Fitting a nanobody to an arginine-rich face of Rof

Arginine is an awkward neighbor in a protein interface. Its charged tip wants water or a hydrogen-bond acceptor, while its long stem can lie against nonpolar groups. This site on Rof, a transcriptional antiterminator from Acidithiobacillus, mixes several arginines with small hydrophobic patches across its loops and strands, and a binder has to accommodate both. All structures and binding effects described here are predictions, and none has been measured.

The target sequence: MHSAYKPISCELHSALELAAMRRRPARLHMTDGSWQDGIILDVWTEQGREWLCLRRLDGDVEIDLTHIQQVQENTAS

The starting nanobody: QVQLQESGGGLVQPGGSLRLSCAASGSISSFLLVGWYRQPPGKQREWVATIWGNGNLDYADSVKGRFAISRDNAKNTVYLQMNDLKPEDTAVYYCNAWGGDDNSWGQGTQVTVSS

Predicted complex (target, then binder):
């Protein structure tokens, strides 16, 4: 009854896709208040949900995009 | 904030080799990763290689087997050994050290591969 999928904003989705394409370091601010640091390897849709693969120091993880509040991509000076 | 300076660029013939250095003003071992990027003439800056704090290495497909990234923590320096250079490798090469909320770029070193 109460589970509804709410995709992230187009702005955030585009930022994640650009970060993956550029292979620049990114910092993800998660909805639970934690931070995830690494390089985004891929962003994809599977069975109506959006995912990314983040390569971290201690291994690769798959993250549901709805768990991401903000991305901070390393930008060129 | 750590300062980075690249060196070792120059003019080289196709098939030649160069070693780039990225010297840091402080401890480089405290960063999560250090990466090399390059900007070819008239193009956007593109990723080349990454060395992680634990020593793991990643390479762009276009340079695998020809380039090798390494680190000397005692010298606070990251290297990019470039072998079998091709005209397509012509670019300004930049290093980046990143630790999540700490981010440093060097000013770049020119590599030109021409006969």
């Amino acid at each position: 009854m109460h589970s509804a999928y709410k995709p992230i904003s187009c702005e955030l989705h585009s930022a994640l896709e650009l970060a993956a394409m550029r292979r620049r370091p990114a910092r993800l601010h998660m909805t639970d208040g934690s931070w995830q640091d690494g390089i985004i390897l891929d962003v994809w849709t599977e069975q109506g949900r959006e995912w990314l693969c983040l390569r971290r120091l201690d291994g690769d993880v798959e993250i549901d995009l709805t768990h991401i509040q903000q991305v901070q991509e390393n930008t060129a000076s | 904030q750590v300062q980075l300076q690249e060196s070792g660029g120059g003019l080289v013939q196709p098939g030649g080799s160069l070693r780039l250095s990225c010297a840091a003003s402080g401890s480089i071992s405290s960063f999560l990763l250090v990466g090399w990027y390059r900007q070819p003439p008239g193009k956007q800056r593109e990723w080349v290689a990454t060395i992680w704090g634990n020593g793991n290495l990643d390479y762009a497909d276009s340079v695998k087997g020809r380039f090798a990234i390494s680190r000397d923590n005692a010298k606070n320096t990251v290297y990019l050994q470039m072998n079998d250079l091709k005209p397509e490798d012509t670019a300004v090469y930049y290093c980046n050290a990143w630790g999540g909320d700490d981010n440093s770029w060097g000013q770049g070193t020119q590599v030109t591969v021409s006969s």

Residues are numbered sequentially along each chain, without an antibody numbering scheme. Each mutant is compared with the baseline, the best design up to that point.

At the start, the nanobody's CDR1 lays Leu32 against Rof's Asp37 and Leu57, and Leu33 against Pro25 and Ile39. In CDR2, Trp52 covers Rof's Gly38, Ile39 and the stretch from Arg55 to Leu57. Framework residues Tyr37 and Trp47 meet Rof's Arg23, while CDR3 reaches toward its Asn74.

The first substitution, Trp98 to Val in CDR3, is far inferior by the score. The tryptophan spans Rof's Pro25, Ala26, Arg27, Asp37 and Asn74, and with valine the nanobody has no reliable predicted position. A short, branched side chain probably covers too little of this surface.

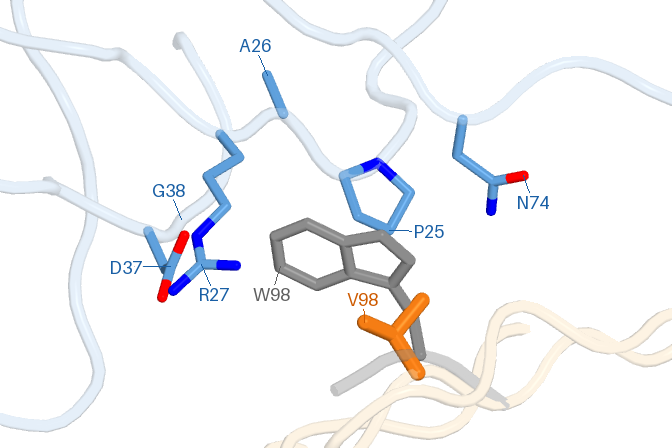
Trp98 to Val, laid onto the earlier pose, with the old side chain gray, the new one orange, and Rof residues including Pro25 and Asp37 blue. In every panel, a dashed line is a polar contact in that particular model; the discussion ignores those that don't recur across predictions.

Asn54 to Thr, in CDR2, also scores as far inferior. The asparagine touches Rof's Leu57 and hydrogen-bonds to its backbone, whereas the mutant cannot be placed with confidence. Threonine is polar too, but its shorter, branched shape may fit this spot poorly.

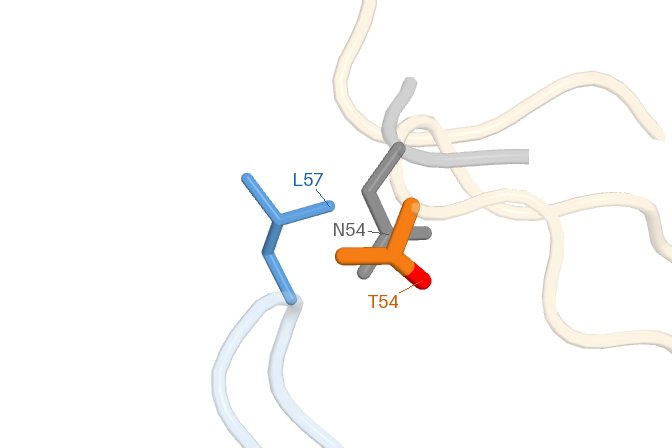
Asn54 to Thr beside Rof's Leu57.

With Trp98 to Phe, the design is superior and becomes the baseline. Phenylalanine keeps the contacts with Rof's Pro25 and Asp37 and gives up the rest, while the nanobody's Asn103 settles against Asn74. A compact ring may sit more comfortably here, though the contacts alone do not explain the gain.

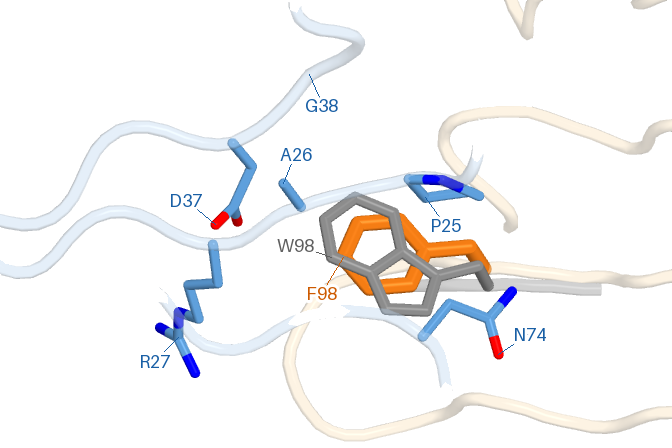
Trp98 to Phe near Rof's Pro25, Ala26 and Asp37.

The next mutant combines Asn56 to Ile in CDR2 with Phe98 to Trp and Asp102 to Glu in CDR3. It is far inferior, and its placement is uncertain. Neither Asn56 nor Asp102 has a steady contact to lose. Tryptophan is compatible with a defined complex in the starting design, so its return is unlikely to be the whole explanation.

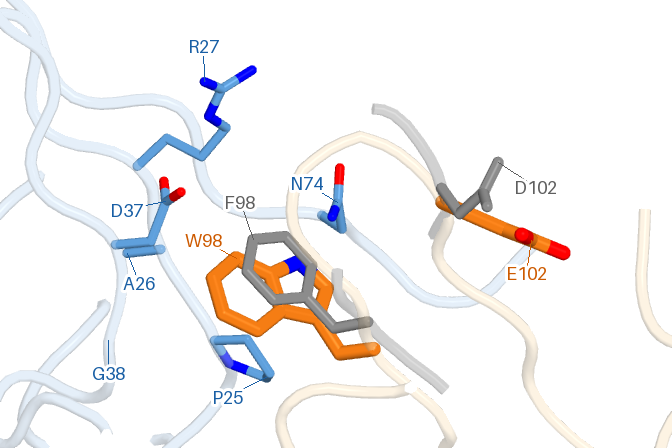
Phe98 to Trp and Asp102 to Glu, with Rof's Pro25, Arg27 and Asp37.

Changing the nanobody's Asp58 to Tyr gives a far inferior score. This CDR2 aspartate forms a salt bridge with Rof's Arg55, and no dependable complex emerges with tyrosine. The lost charge is a likely cause, although the added bulk could also matter.

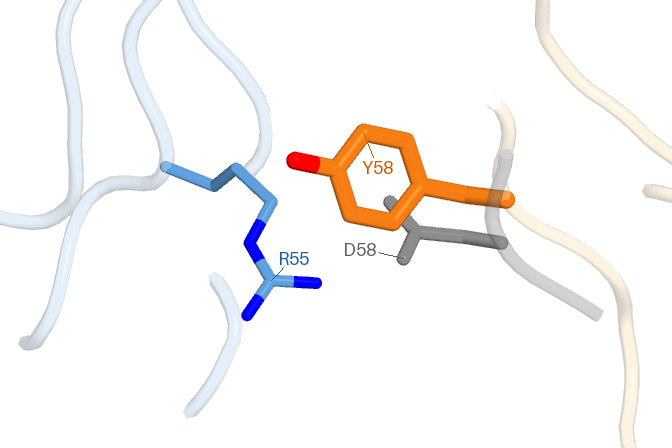
Asp58 to Tyr opposite Rof's Arg55.

Phe98 to Leu falls far below the baseline. The ring that rests on Rof's Pro25 and Asp37 is gone, and the binding geometry becomes unclear. Leucine and valine are both hydrophobic, so their results suggest that this position needs a flat aromatic face, as often found against proline.

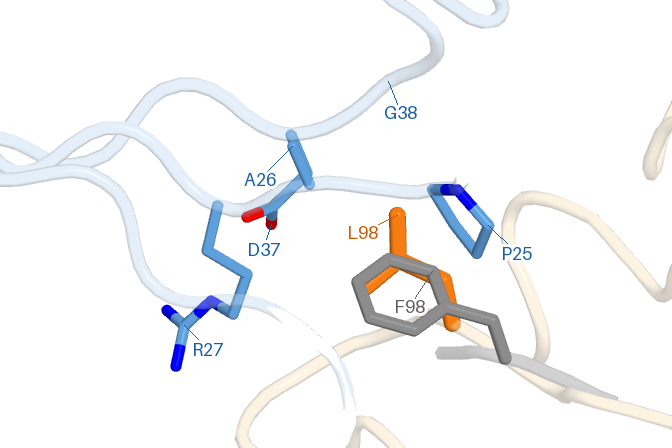
Phe98 to Leu near Rof's Pro25 and Asp37.

Three CDR3 substitutions, Asn96 to Arg, Phe98 to Leu and Asp101 to Met, are together far inferior. They remove the side chains that hydrogen-bond to Rof's Asn74, cover Pro25 and pair with Arg27, and the mutant has no convincing placement. Since Leu98 does this much harm alone, we learn little about the other two.

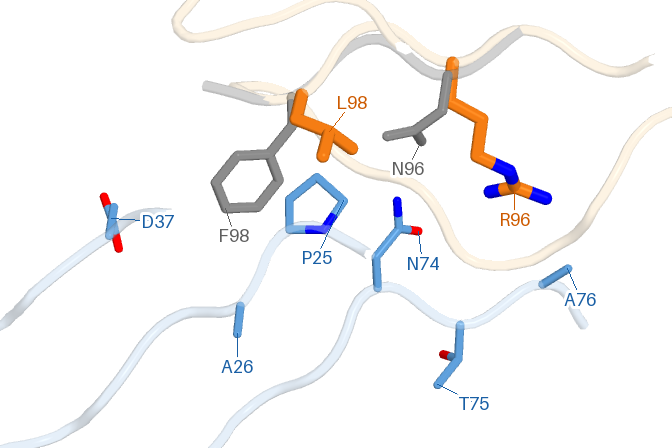
Phe98 to Leu and Asn96 to Arg, laid onto the earlier pose, near Rof's Pro25, Asp37 and Asn74.

Leu32 to Thr and Leu33 to Thr, joined by Asp101 to Arg, make a far inferior mutant. The threonines only graze Rof's Leu57, Pro25 and Ile39, which the leucines had covered. Arg101 puts a positive charge beside Rof's Arg27 in place of a salt bridge, and the framework's Trp105 loses its hydrogen bond to Asn74. Thinner packing and repulsion are both plausible causes, and this mutant cannot separate them.

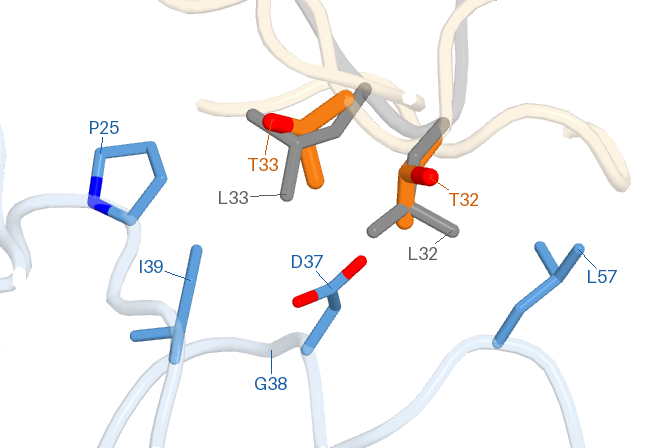
Leu32 to Thr and Leu33 to Thr, facing Rof's Pro25, Ile39 and Leu57.

Asn103 to Glu, in CDR3, is superior by the score and is carried forward. Glutamate still touches Rof's Asn74, but the hydrogen bonds to that residue from positions 96, 103 and 105 disappear. Meanwhile Phe98 gains contact with Rof's Ala26, and the nanobody's Arg45 no longer sits close to Rof's Arg24. An extra acid probably suits this positive neighborhood, and those hydrogen bonds appear dispensable.

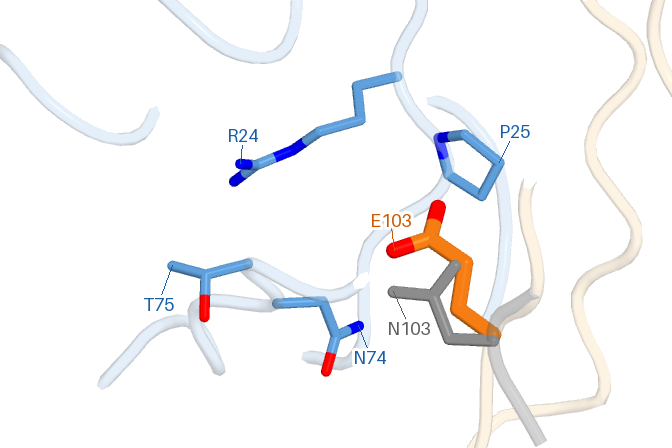
Asn103 to Glu near Rof's Arg24, Pro25 and Asn74.

Asp101 to Gly scores about level with the baseline, which stays as it is. The salt bridge to Rof's Arg27 gives way to a glancing contact. That pair seems to contribute little overall, perhaps because water satisfies both charges nearly as well.

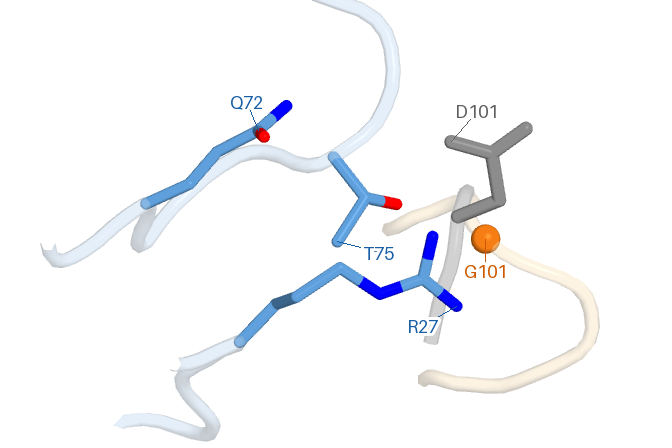
Asp101 to Gly near Rof's Arg27 and Gln72.

A mutant carrying Trp52 to Phe, Gly100 to Ser and Glu103 to His is far inferior. In the baseline, Trp52 spreads over Rof's Ile39 and Arg55 through Leu57, Gly100 makes a backbone hydrogen bond to Arg27, and Glu103 meets Asn74. The mutant finds no trustworthy orientation. The smaller ring, stiffer loop or missing acid could each be responsible.

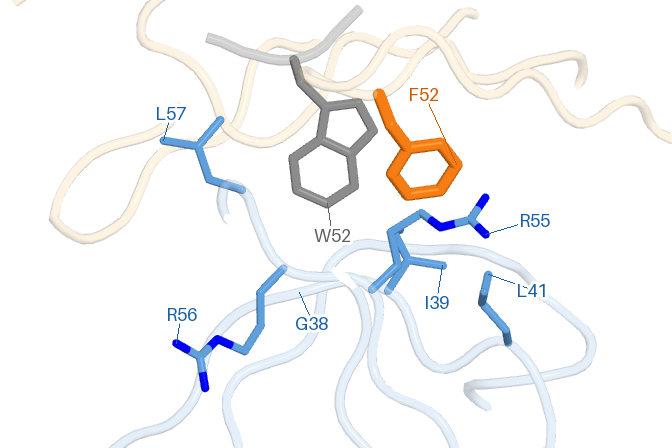
Trp52 to Phe against Rof's Ile39, Arg55, Arg56 and Leu57.

Asp102 to Ile leaves the score essentially unchanged and is not adopted. Neither side chain holds a steady contact with Rof, which probably explains why such different chemistries fare alike.

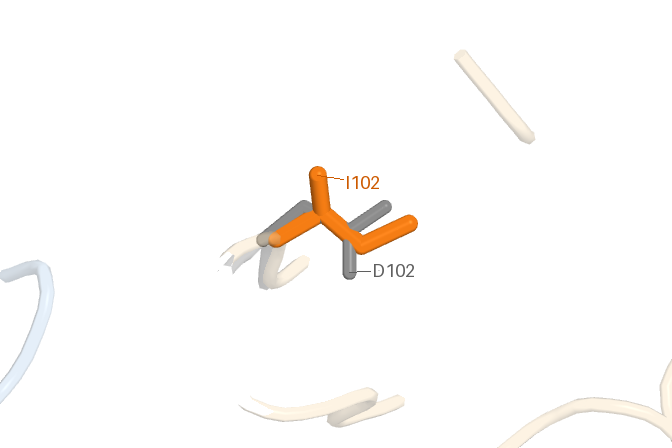
Asp102 to Ile, with no Rof residue close enough to draw.

Gly100 to His, Asp101 to Phe and Glu103 to Asp prove far inferior as a set. His100 keeps the backbone bond to Rof's Arg27 and adds a hydrogen bond to Asp37. Asp103 forms a salt bridge with Arg24, while Phe101 merely brushes Arg27. These contacts do not account for so large a drop, though bulky residues might strain the loop.

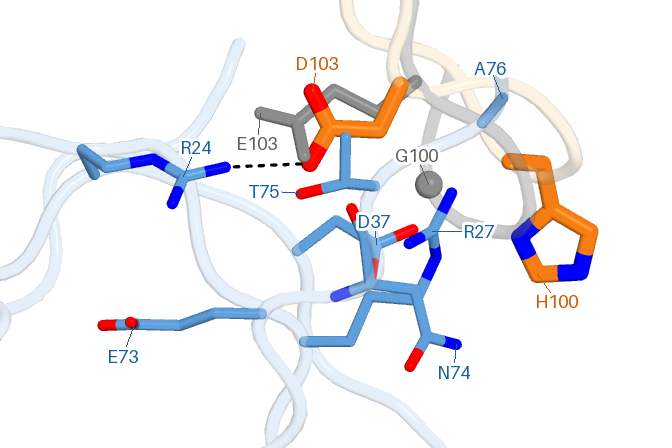
Glu103 to Asp and Gly100 to His, near Rof's Arg24, Arg27, Asp37 and Asn74.

Combining Gly53 to Ile in CDR2 with Asp101 to Gly and Asp102 to Ile yields a superior design, and all three enter the baseline. Ile53 rests against Rof's Leu57, which the glycine hardly reached. Gly101 trades the Arg27 salt bridge for a backbone hydrogen bond to Gln72, Ile102 lightly touches Gln72, and Glu103 gains contact with Pro25. The two CDR3 substitutions are each neutral alone, which points toward the new hydrophobic contact. Ile53 is never tested separately, however, so the gain may depend on the combination.

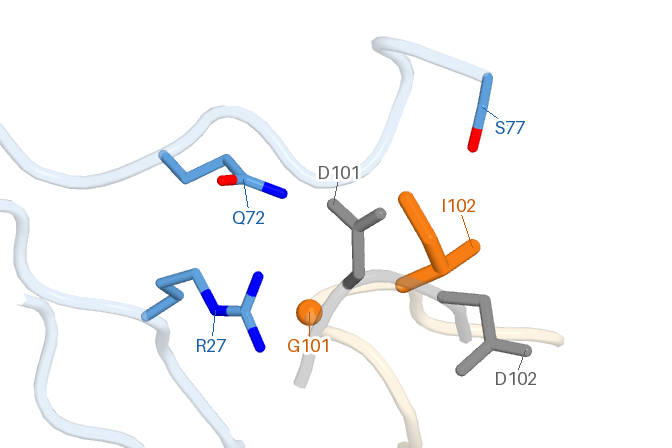
Asp101 to Gly and Asp102 to Ile, near Rof's Arg27, Gln72 and Ser77.

Asn54 to Lys is inferior by the score. Both side chains lie against Rof's Leu57, and in this baseline the asparagine no longer makes its backbone hydrogen bond, so the contacts offer no clear reason. Taken with the threonine result, this suggests that asparagine's shape or backbone preferences suit the loop.

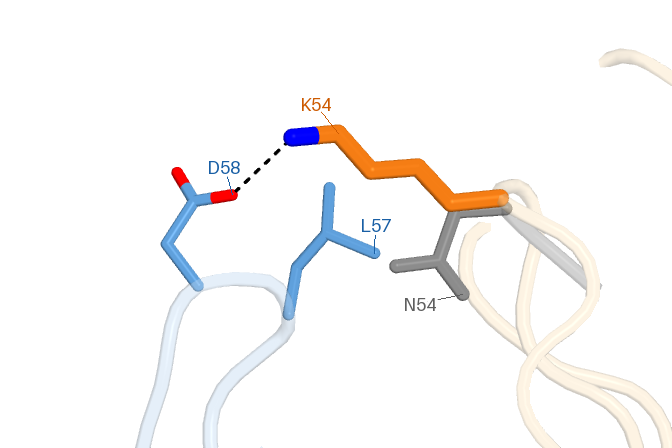
Asn54 to Lys beside Rof's Leu57 and Asp58.

Reverting Glu103 to Asn produces an inferior mutant. In this baseline, glutamate forms a salt bridge with Rof's Arg24 and touches Pro25 and Asn74. Asparagine instead hydrogen-bonds to Rof's Glu73 backbone and to Thr75, and Gly101 loses its bond to Gln72. Glutamate has now beaten asparagine in two backgrounds, plausibly through its charge and reach.

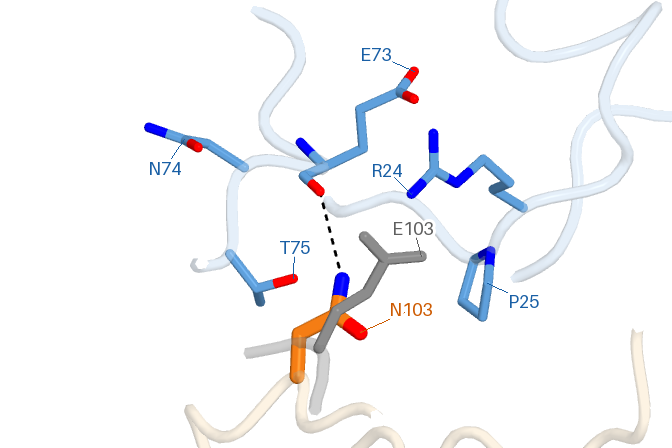
Glu103 to Asn among Rof's Arg24, Pro25, Glu73, Asn74 and Thr75.

The best design overall carries Gly53 to Ile, Trp98 to Phe, Asp101 to Gly, Asp102 to Ile and Asn103 to Glu. It is far superior to the start by the score, and its interface is predicted with confidence.

Its sequence: QVQLQESGGGLVQPGGSLRLSCAASGSISSFLLVGWYRQPPGKQREWVATIWINGNLDYADSVKGRFAISRDNAKNTVYLQMNDLKPEDTAVYYCNAFGGGIESWGQGTQVTVSS

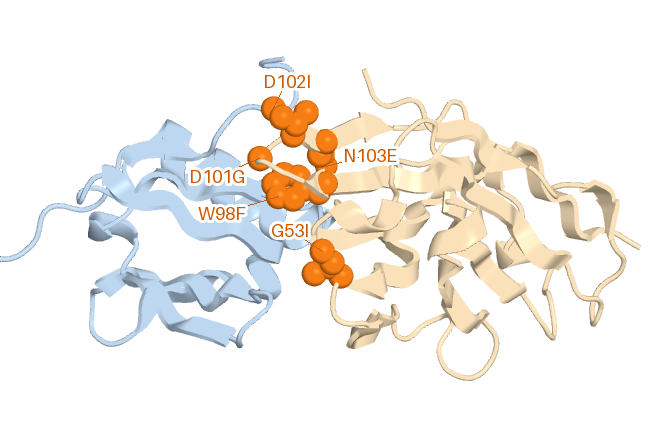
The final complex, with Rof pale blue, the nanobody pale orange, and side chains that differ from the start as orange spheres.

Against this face of Rof, the predictions favor a hydrophobic center with well-placed acids around it. Nanobody position 98 wants an aromatic ring over Rof's Pro25, preferably phenylalanine. Leu32, Leu33, Trp52 and Ile53 cover Rof's Pro25, Ile39 and Leu57, although their individual contributions remain unresolved. Framework residues Tyr37, Trp47 and Trp105, never varied, lie along Rof's Arg23 and Arg24. The favored acids are Asp58 facing Rof's Arg55 and Glu103 facing its Arg24, while positions 101 and 102 can give up their charges.

The predictions argue against valine or leucine at nanobody position 98, threonine or lysine in place of Asn54, and tyrosine in place of Asp58. More tentatively, they discourage shrinking the CDR1 leucines, crowding positions 100 and 101, or setting a positive charge beside Rof's Arg27.